# Fitting an antibody to serine O-acetyltransferase

How can one binder suit a surface where acidic, basic and greasy side chains sit close together? Burying a charge is costly unless it finds a partner, while a hydrophobic patch calls for a close, nonpolar fit. This site on serine O-acetyltransferase from Erysipelotrichales poses both problems across a mix of helices and loops.

The target sequence is: MNDLFRQDYEKFSKRKFSIIPCVLRIIKNYELRFLFILRKNQSSNSNIYNTILNHYMNRYGIEINSKKIGGGLQLIHPWGITVNTNAILGINVTLFKGCTIGVIETGKKQGNPNIGDNVTIYANATVCGNIKIGNNSVIASNSFVNFDVPDNSIVIGNPGKIYKKTEGE

The starting binder is an antibody Fv: VH: EVQLQQSGPELVKPGASVKMSCKASGYTFTDYDIHWVKQKPGQGLEWIGYIDPFFDEIKYNEKFKGKATLTSDKSSSTAYMELSSLTSEDSAVYYCARGDAAEYWGQGTLVTVSA VL: DIVMTQSPATLSVTPGDRVSLSCRASQSIYRNLHWYRQKSHESPRLLIKYVSQSVSGIPSRFSGSGSGSDFTLSINSVEPEDVGVYYCQNDDKDTLTFGSGTKLEIK

Predicted structure:
């Protein structure tokens, strides 16, 4: 098991890594199976893992094929999550159902998001374009973000509005 | 506490083989990969390969295919590396280390190849 | 194969200085980059993993940054115990390679 997947496992299970419980949880939990293949595809020069990942993306309705995702990725009810191939995600990012990290193809914000460390993107939120989401920030459910977000921020609404994150939030 | 205890120094003749050990303690041996690293005197570090003791998955640096052979024994929590057809270029310290980001290292095994 | 180039080869500093050690990859890699320090006659010690992740037992004066092909290890206030050789390591795309090393010396 590579160290990135171990970080994912520990976030998923809330337990220290141990191989036998991990294998059993991979068997029972499709989110963890998806993460296992994602990390194999991220660390391998072989196209076989990309083929397997494409199969699982289609089967589970999860579109994540970026190789630029830090450890401790947490997927919560991950149906309909879409992450553009060129998006960059830091460590300990949490993604909820239906959220989108997308490309903007033309114009002032052309490009892909760069998501910082310890960011949570809640259900059906959209983050798109050549923007930076600062560390420890939260994107609330159904929010739309196509602008830079500072560290330690909360974004709410469509269009999104930035608020400062209070201690412990 | 996690420890990787390596076997002692080896003085060997050219053309011979040597097998060294890396005994793990303080954790479940099969939970982590064991990596092997070469360091010639006064020089940098060179990755040889790894073994995953749970799946028996082995990966070699292409430079060391045919030179190094990695094995493990789950019952003794020990990883092994064998170097074959030794030359003076194989004289080095050899480390074992746990994990991709190697948080724990053995103390090293000095191999000296002399005519 | 990905070649890791470190600069400078030797860095002489005064205790209390802020220093930066550079590591450049011959191809763009993501965050599978780690930093080690090796003191004389010792095994290497992991300082920073995955570009910027802290390691238990390592002083907070060590930090890492970078992306793509350019990576930096920073020491915000060098102490005499920081003398040694610093290596970066790539483990991306089934390739594990170490940089050439930067020797840190105290003036």
């Amino acid at each position: 098991m590579n160290d990135l997947f171990r970080q994912d496992y520990e976030k998923f299970s809330k337990r220290k890594f141990s191989i036998i419980p991990c294998v059993l949880r991979i068997i029972k939990n499709y989110e963890l199976r998806f993460l296992f293949i994602l990390r194999k595809n991220q660390s391998s020069n072989s196209n076989i893992y990309n083929t397997i990942l494409n199969h699982y993306m289609n089967r589970y309705g999860i579109e994540i094929n970026s190789k630029k995702i830090g450890g401790g990725l947490q997927l919560i009810h991950p149906w309909g999550i879409t992450v553009n191939t060129n998006a960059i995600l830091g460590i300990n990012v949490t993604l909820f159902k239906g959220c989108t990290i997308g490309v903007i193809e033309t114009g002032k914000k052309q490009g892909n998001p760069n998501i910082g460390d310890n960011v949570t993107i809640y259900a059906n939120a959209t983050v798109c374009g050549n923007i930076k989401i600062g560390n420890n920030s939260v994107i609330a459910s159904n929010s739309f973000v196509n602008f830079d977000v500072p560290d330690n921020s909360i974004v709410i609404g469509n269009p999104g509005k930035i608020y400062k994150k209070t201690e412990g939030e | 506490e996690v420890q990787l205890q390596q076997s002692g120094p080896e003085l060997v003749k050219p053309g011979a083989s040597v097998k060294m050990s890396c005994k793990a303690s303080g954790y479940t041996f099969t939970d982590y990969d064991i990596h092997w690293v070469k360091q010639k005197p006064g020089q940098g570090l060179e990755w040889i390969g790894y073994i995953d003791p749970f799946f028996d998955e082995i990966k070699y640096n292409e430079k060391f295919k045919g030179k190094a052979t990695l094995t493990s024994d789950k019952s003794s929590s020990t990883a092994y590396m064998e170097l074959s057809s030794l030359t003076s270029e194989d004289s080095a310290v050899y480390y074992c280390a746990r994990g991709d980001a190697a948080e724990y290292w053995g103390q090293g095994t000095l191999v000296t190849v002399s005519a | 194969d990905i070649v890791m180039t470190q600069s400078p080869a030797t860095l002489s500093v005064t205790p209390g200085d802020r220093v930066s050690l550079s590591c450049r990859a011959s191809q763009s890699i993501y965050r599978n980059l780690h930093w080690y320090r090796q003191k004389s006659h010792e095994s290497p010690r992991l300082l920073i993993k995955y570009v910027s992740q802290s390691v238990s037992g390592i002083p907070s004066r060590f930090s890492g940054s970078g992306s793509g092909s350019d990576f930096t290890l920073s020491i915000n206030s060098v102490e005499p115990e920081d003398v040694g050789v610093y290596y970066c390591q790539n483990d991306d795309k089934d390739t594990l390679t170490f940089g050439s090393g930067t020797k840190l010396e105290i003036k």

Residues are numbered sequentially along each chain, not by an antibody convention. All structures and effects of sequence changes are inferred from computer predictions, and none is measured. Each step alters the parent, meaning the best design so far.

## The light chain's third loop

The starting design has no reliably modelled position on the target, so light-chain Thr95 in CDR-L3 has no known contacts. Is the T95N variant an improvement over it?

Prediction: Yes, a large improvement. The antibody now settles into a defined pose, yet Asn95 makes no lasting contact with the target. The effect may be indirect, perhaps through the shape of the loop. T95N is carried forward.

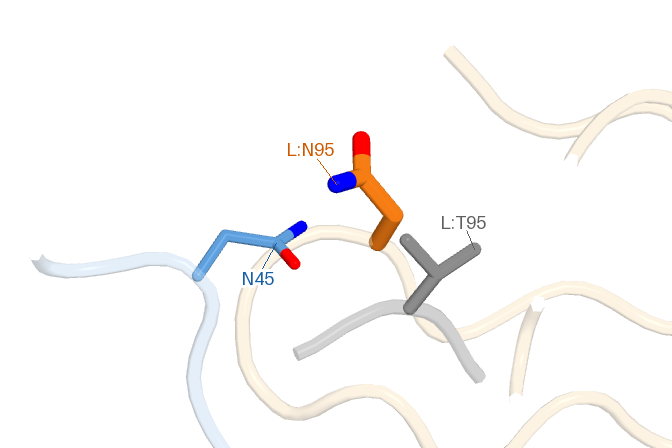
Light-chain T95N near target Asn45, with the old side chain in gray, the new one in orange and target residues in blue. Each close-up shows one of several predicted models, with close polar atoms joined by dashes; the discussion ignores those that don't recur across predictions.

Next door, light-chain Asp94 hydrogen-bonds to the backbone of target Asn45. Is binding diminished in the D94G variant?

Prediction: Yes, greatly diminished. The model can no longer place the antibody with confidence. Glycine removes the hydrogen-bonding side chain and makes the backbone more flexible, and either could unsettle the loop. The parent stays.

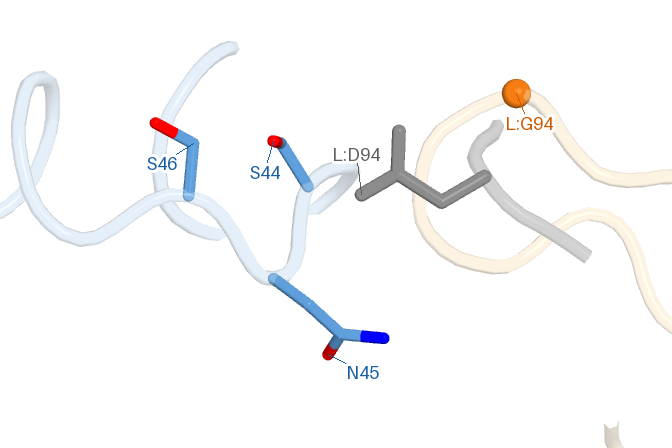
Light-chain D94G overlaid on the parent's pose, beside target Ser44, Asn45 and Ser46.

## The heavy chain's first loop and other sites

Heavy-chain Asp31 in CDR-H1 lies against target Phe17 and Ser18, hydrogen-bonds to the backbone of Ile19, and bonds to Arg6 through its own backbone. Heavy-chain Ala101 in CDR-H3 makes a backbone hydrogen bond to target Asp3. Do D31Y and A101D together undermine what the parent does well?

Prediction: Yes, severely. No dependable pose remains, and the pair is dropped. Tyrosine may be too bulky for a closely fitted polar position, and Asp101 would bring negative charge toward target Asp3. The two effects cannot be separated.

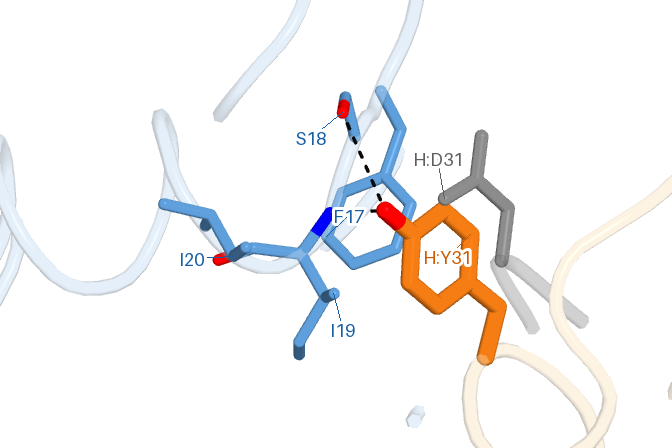
Heavy-chain D31Y with target Phe17, Ser18, Ile19 and Ile20.

Heavy-chain Tyr32 rests against target Arg6, while light-chain Gln27 in CDR-L1 only grazes target Asn45. Would ordering heavy-chain Y32E with light-chain Q27D give me a better binder?

Prediction: No, a much worse binder. The pose becomes uncertain, so neither substitution is kept. Glutamate could in principle pair with arginine, but it gives up the broad ring that Arg6 lies against. That loss is a plausible cause, though Q27D may contribute.

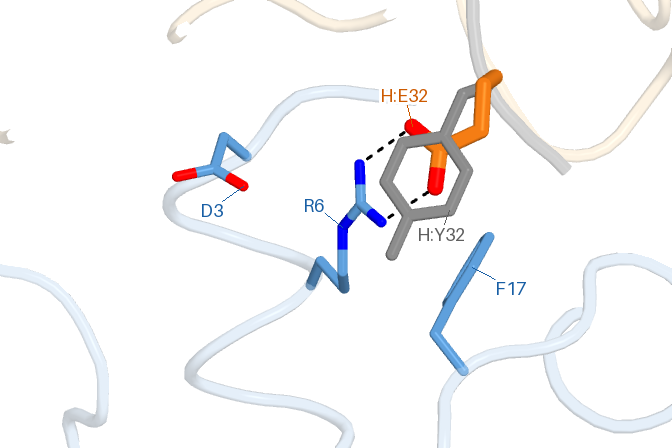
Heavy-chain Y32E with target Asp3, Arg6 and Phe17.

## Around the target's N-terminal helix and the lysine loop

Light-chain Tyr50 in CDR-L2 presses against target Asp3 and Leu4. Is binding preserved, improved or reduced following Y50F?

Prediction: Sharply reduced. Phe50 touches the same two residues, although heavy-chain Asp100 loses contact with target Asn2. These contacts hardly explain so large a drop, but a ring with no polar group may be a poor neighbor for the charged Asp3. Tyr50 stays for this step.

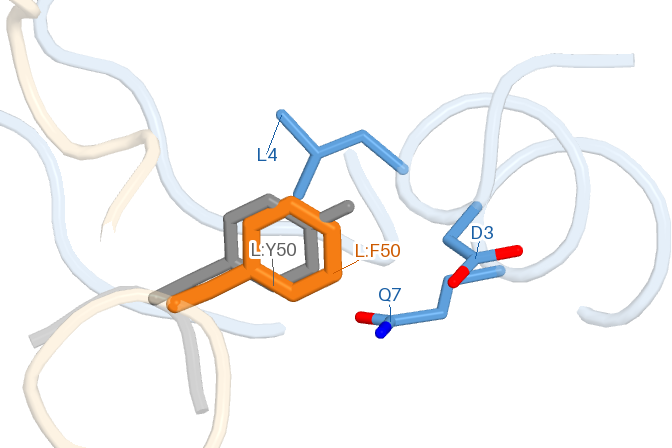
Light-chain Y50F with target Asp3, Leu4 and Gln7.

Heavy-chain Asp100 in CDR-H3 contacts target Asn2 and Asp3 and makes a backbone hydrogen bond to Asp3, which puts two negative charges close together. Is the D100K variant an improvement over the parent?

Prediction: No, it is a long step backward. The antibody loses its defined position, and the parent is retained. Reversing the charge might seem to relieve repulsion, but target Arg6 is also nearby and could repel a lysine. The longer side chain may also fit poorly.

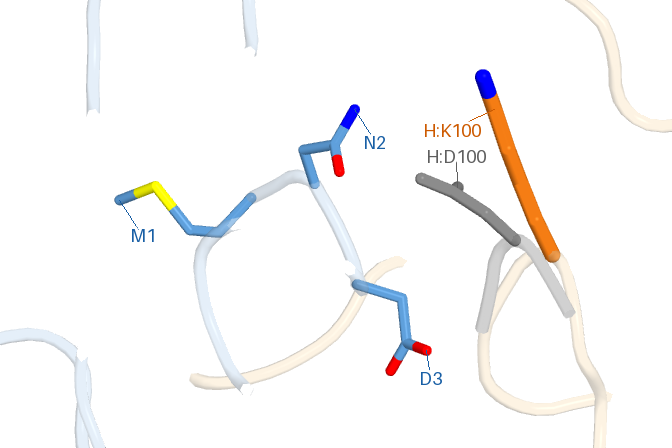
Heavy-chain D100K with target Met1, Asn2 and Asp3.

The adjacent heavy-chain Gly99 makes only glancing contact with target Asp3. Is binding diminished in the G99S variant?

Prediction: No, it is enhanced. Ser99 hydrogen-bonds to target Arg6, and heavy-chain Asp100 now forms a salt bridge with that arginine. Asp100 gives up its backbone bond to target Asp3 but also escapes the close approach of like charges. Heavy-chain Ala101 settles against Asp3, and light-chain Lys49, a framework residue, forms a salt bridge with it. Heavy-chain Asp31 loses its backbone bond to Arg6.

One small hydroxyl seems to reorganize the region so that both target charges gain an opposite partner. G99S joins the parent.

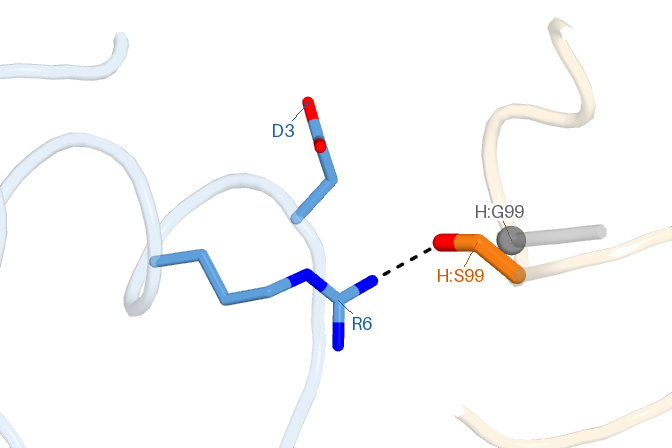
Heavy-chain G99S with target Asp3 and Arg6.

Light-chain Tyr30 in CDR-L1 lies along target Lys67 and Lys68. In this parent, light-chain Tyr50 contacts target Asp3 and Leu4 and also hydrogen-bonds to the Leu4 backbone. Do Y30F and Y50H together undermine what the parent does well?

Prediction: No, they build on it. Phe30 shifts onto target Lys68 and Ile69, while His50 keeps both neighbors and hydrogen-bonds to Asp3. Heavy-chain Asp100 also gains packing against Asp3. In exchange, light-chain Arg31 leaves target Lys68, and light-chain Asn32 and Asp92 lose hydrogen bonds to the target's Gln42 backbone and Asn45, respectively.

A nonpolar ring plausibly suits isoleucine, and a polar ring suits aspartate, but neither substitution can take the credit alone. Both are carried forward.

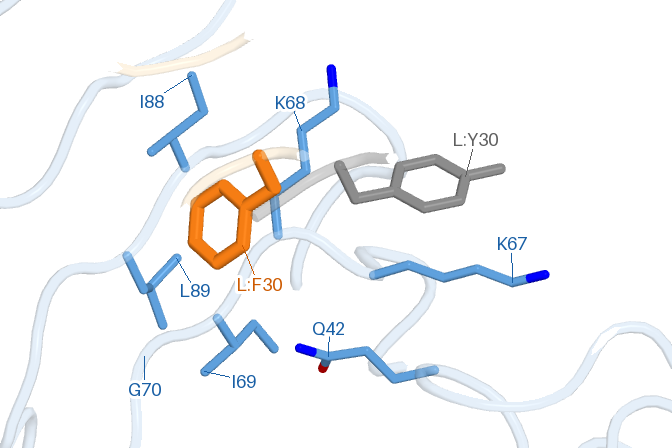
Light-chain Y30F with target Gln42, Lys67, Lys68, Ile69, Gly70, Ile88 and Leu89.

## The isoleucine patch and the aspartate pocket

Heavy-chain Phe54 in CDR-H2 covers target Ile19 and Ile20. Would ordering F54Y give me a better binder than I have now?

Prediction: No, a worse binder. Tyr54 contacts only Ile19 in this model. The added hydroxyl probably gains little on a hydrocarbon surface that offers it no hydrogen bond. Phe54 is kept.

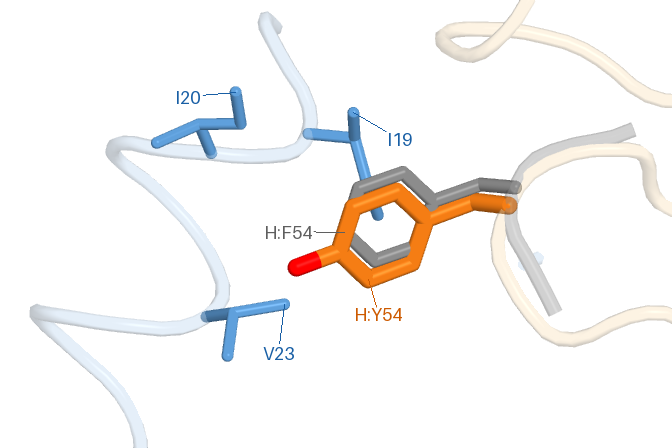
Heavy-chain F54Y with target Ile19, Ile20 and Val23.

Heavy-chain Ala101 sits snugly against target Asp3. Is binding preserved, improved or reduced following A101S?

Prediction: Reduced. Ser101 only brushes Asp3, and heavy-chain Asp100 loses its packing there too. The hydroxyl finds no bond to the target and appears to disturb a fit that a methyl group satisfies. Alanine stays.

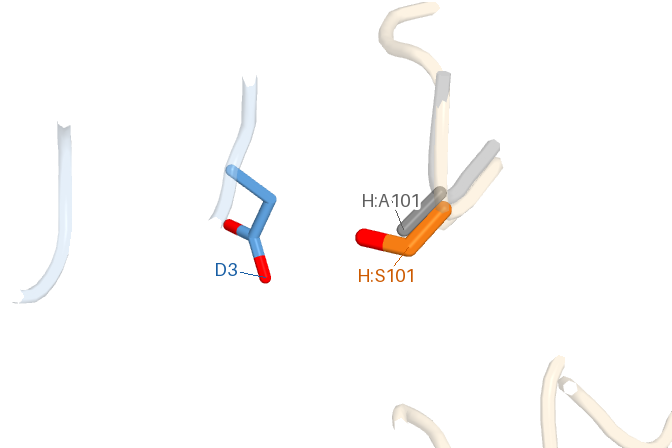
Heavy-chain A101S with target Asp3.

Heavy-chain Thr30 in CDR-H1 just reaches target Ile19. Is the T30I variant an improvement over the parent?

Prediction: No, it is on par. Ile30 contacts both Ile19 and Ile20, and heavy-chain Asp31 gains a hydrogen bond to target Ser18. The extra contacts bring no clear benefit, perhaps because the heavy chain already covers this patch. T30I is not adopted.

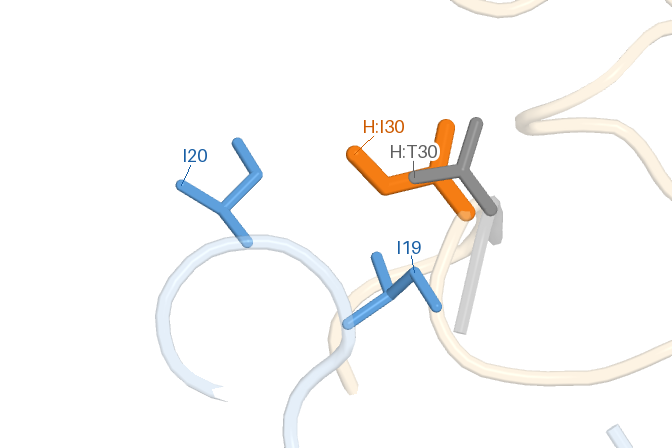
Heavy-chain T30I with target Ile19 and Ile20.

Heavy-chain Ser99 hydrogen-bonds to target Arg6. Heavy-chain Asp100 forms a salt bridge with Arg6, contacts target Asn2 and Asp3, and bonds to the Asp3 backbone. Is binding diminished in the variant carrying S99Q and D100R?

Prediction: Yes, greatly diminished. Gln99 merely skims target Met1 and Arg6, and Arg100 holds no stable contact. Heavy-chain Ala101 and light-chain Lys49 both lose their interactions with Asp3. New hydrogen bonds from heavy-chain Asp31 to target Arg6 and Ser18 do not compensate.

The result echoes D100K and suggests that a long, positive side chain is unwelcome at position 100, although Gln99 may share the blame. The parent stands.

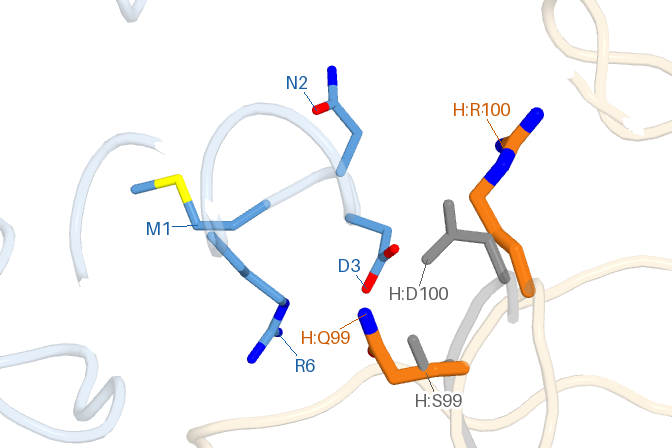
Heavy-chain S99Q and D100R with target Met1, Asn2, Asp3 and Arg6.

Light-chain His50 hydrogen-bonds to target Asp3 and lies against both Asp3 and Leu4. Does H50G undermine what the parent does well?

Prediction: Yes, severely. The model finds no convincing placement, and His50 is retained. Glycine removes both the ring and its polar atoms. Taken with Y50F, this suggests that the position needs bulk as well as the ability to hydrogen-bond.

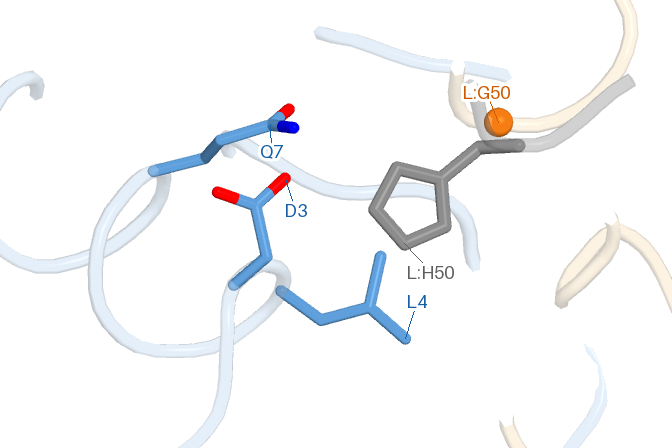
Light-chain H50G overlaid on the parent's pose, with target Asp3, Leu4 and Gln7.

## The flanks of the interface

Light-chain Lys93 in CDR-L3 hydrogen-bonds to the backbone of target Gln42 and runs along Ser44 and Asn45, close to the like charge of Lys67. Heavy-chain Phe54 covers target Ile19 and Ile20. Would ordering light-chain K93G with heavy-chain F54Y give me a better binder?

Prediction: No, a much worse binder. Gly93 only grazes target Ser43, while Tyr54 reaches both isoleucines this time. Light-chain Phe30 slides from target Lys68 and Ile69 to Lys67, light-chain Arg31 takes its place, and heavy-chain Asp100 loses packing against target Asp3.

F54Y alone costs less on the same parent, so the contacts of Lys93 probably outweigh any repulsion it suffers. Neither substitution is kept.

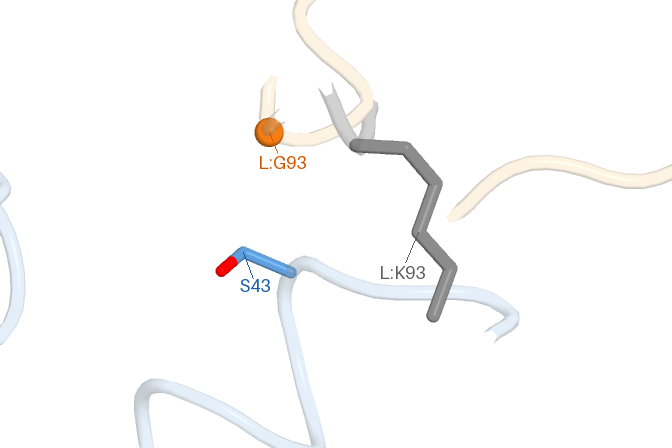
Light-chain K93G near target Ser43, with the parent laid onto the variant's pose.

Light-chain Ser52 in CDR-L2 has no consistent contact with the target. Is binding preserved, improved or reduced following S52T?

Prediction: Preserved. Thr52 lightly touches target Asp117, and heavy-chain Asp31 gains a hydrogen bond to target Ser18. An extra methyl group at the rim seems to matter little, and the parent is unchanged.

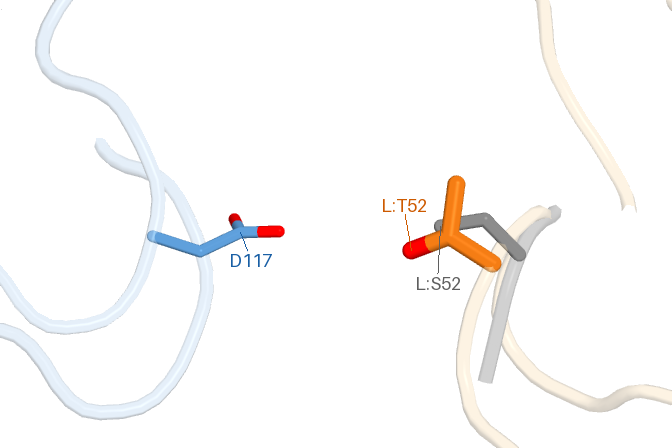
Light-chain S52T with target Asp117.

Heavy-chain Phe54 still spans target Ile19 and Ile20. Is the F54L variant an improvement over the parent?

Prediction: No, it is a major step backward. The pose is no longer well defined, so Phe54 stays. Leucine is hydrophobic too, but it is smaller and branched. Together with F54Y, this suggests that the patch favors a broad, flat, wholly nonpolar ring.

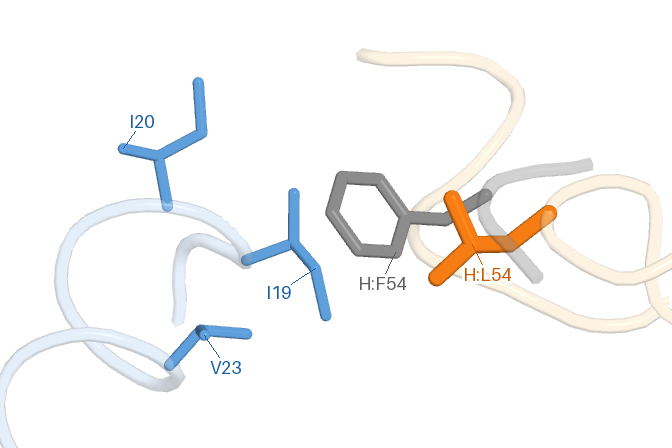
Heavy-chain F54L with target Ile19, Ile20 and Val23.

## What this target asks of a binder

The best design combines heavy-chain G99S with light-chain Y30F, Y50H and T95N. It has a confidently modelled interface and is predicted to bind far better than the start.

Its sequence is: VH: EVQLQQSGPELVKPGASVKMSCKASGYTFTDYDIHWVKQKPGQGLEWIGYIDPFFDEIKYNEKFKGKATLTSDKSSSTAYMELSSLTSEDSAVYYCARSDAAEYWGQGTLVTVSA VL: DIVMTQSPATLSVTPGDRVSLSCRASQSIFRNLHWYRQKSHESPRLLIKHVSQSVSGIPSRFSGSGSGSDFTLSINSVEPEDVGVYYCQNDDKDNLTFGSGTKLEIK

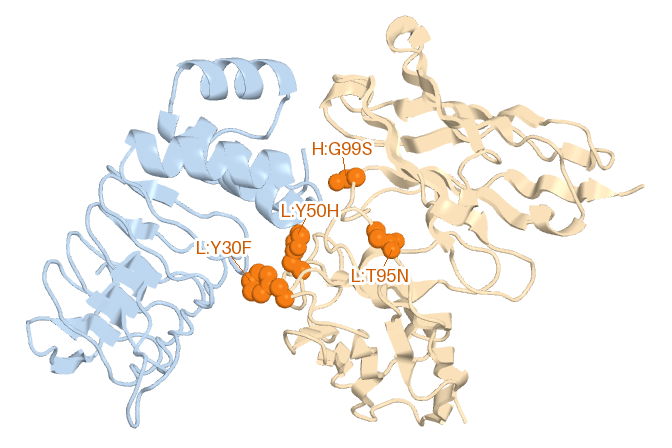
The final complex, with the target in pale blue, the binder in pale orange and the side chains that differ from the start as orange spheres.

The predictions favor giving target Asp3 and Arg6 their own partners. Arg6 takes a small hydroxyl from heavy-chain Ser99, a carboxylate from Asp100 and a ring from Tyr32. Asp3 takes a positive charge from light-chain Lys49, a polar ring from light-chain His50 and close packing from heavy-chain Ala101.

Around this core, they favor nonpolar rings on the isoleucines. Heavy-chain Phe54 covers target Ile19 and Ile20, with the untested Phe55 on Met1 and Ile19. Light-chain Phe30 lies on target Lys68 and Ile69. Polar side chains hold the edges: heavy-chain Asp31 bonds to the target's Ile19 backbone, light-chain Gln53 to Gln7, and light-chain Lys93 to the Gln42 backbone. Light-chain Asn95 is favored despite having no lasting contact.

The predictions argue against positive charge at heavy-chain 100, serine at heavy-chain 101, and tyrosine or leucine at heavy-chain 54. In the light chain, they disfavor phenylalanine at 50 and glycine at 50, 94 and probably 93. Extra contact at heavy-chain 30 or light-chain 52 brings no clear predicted gain.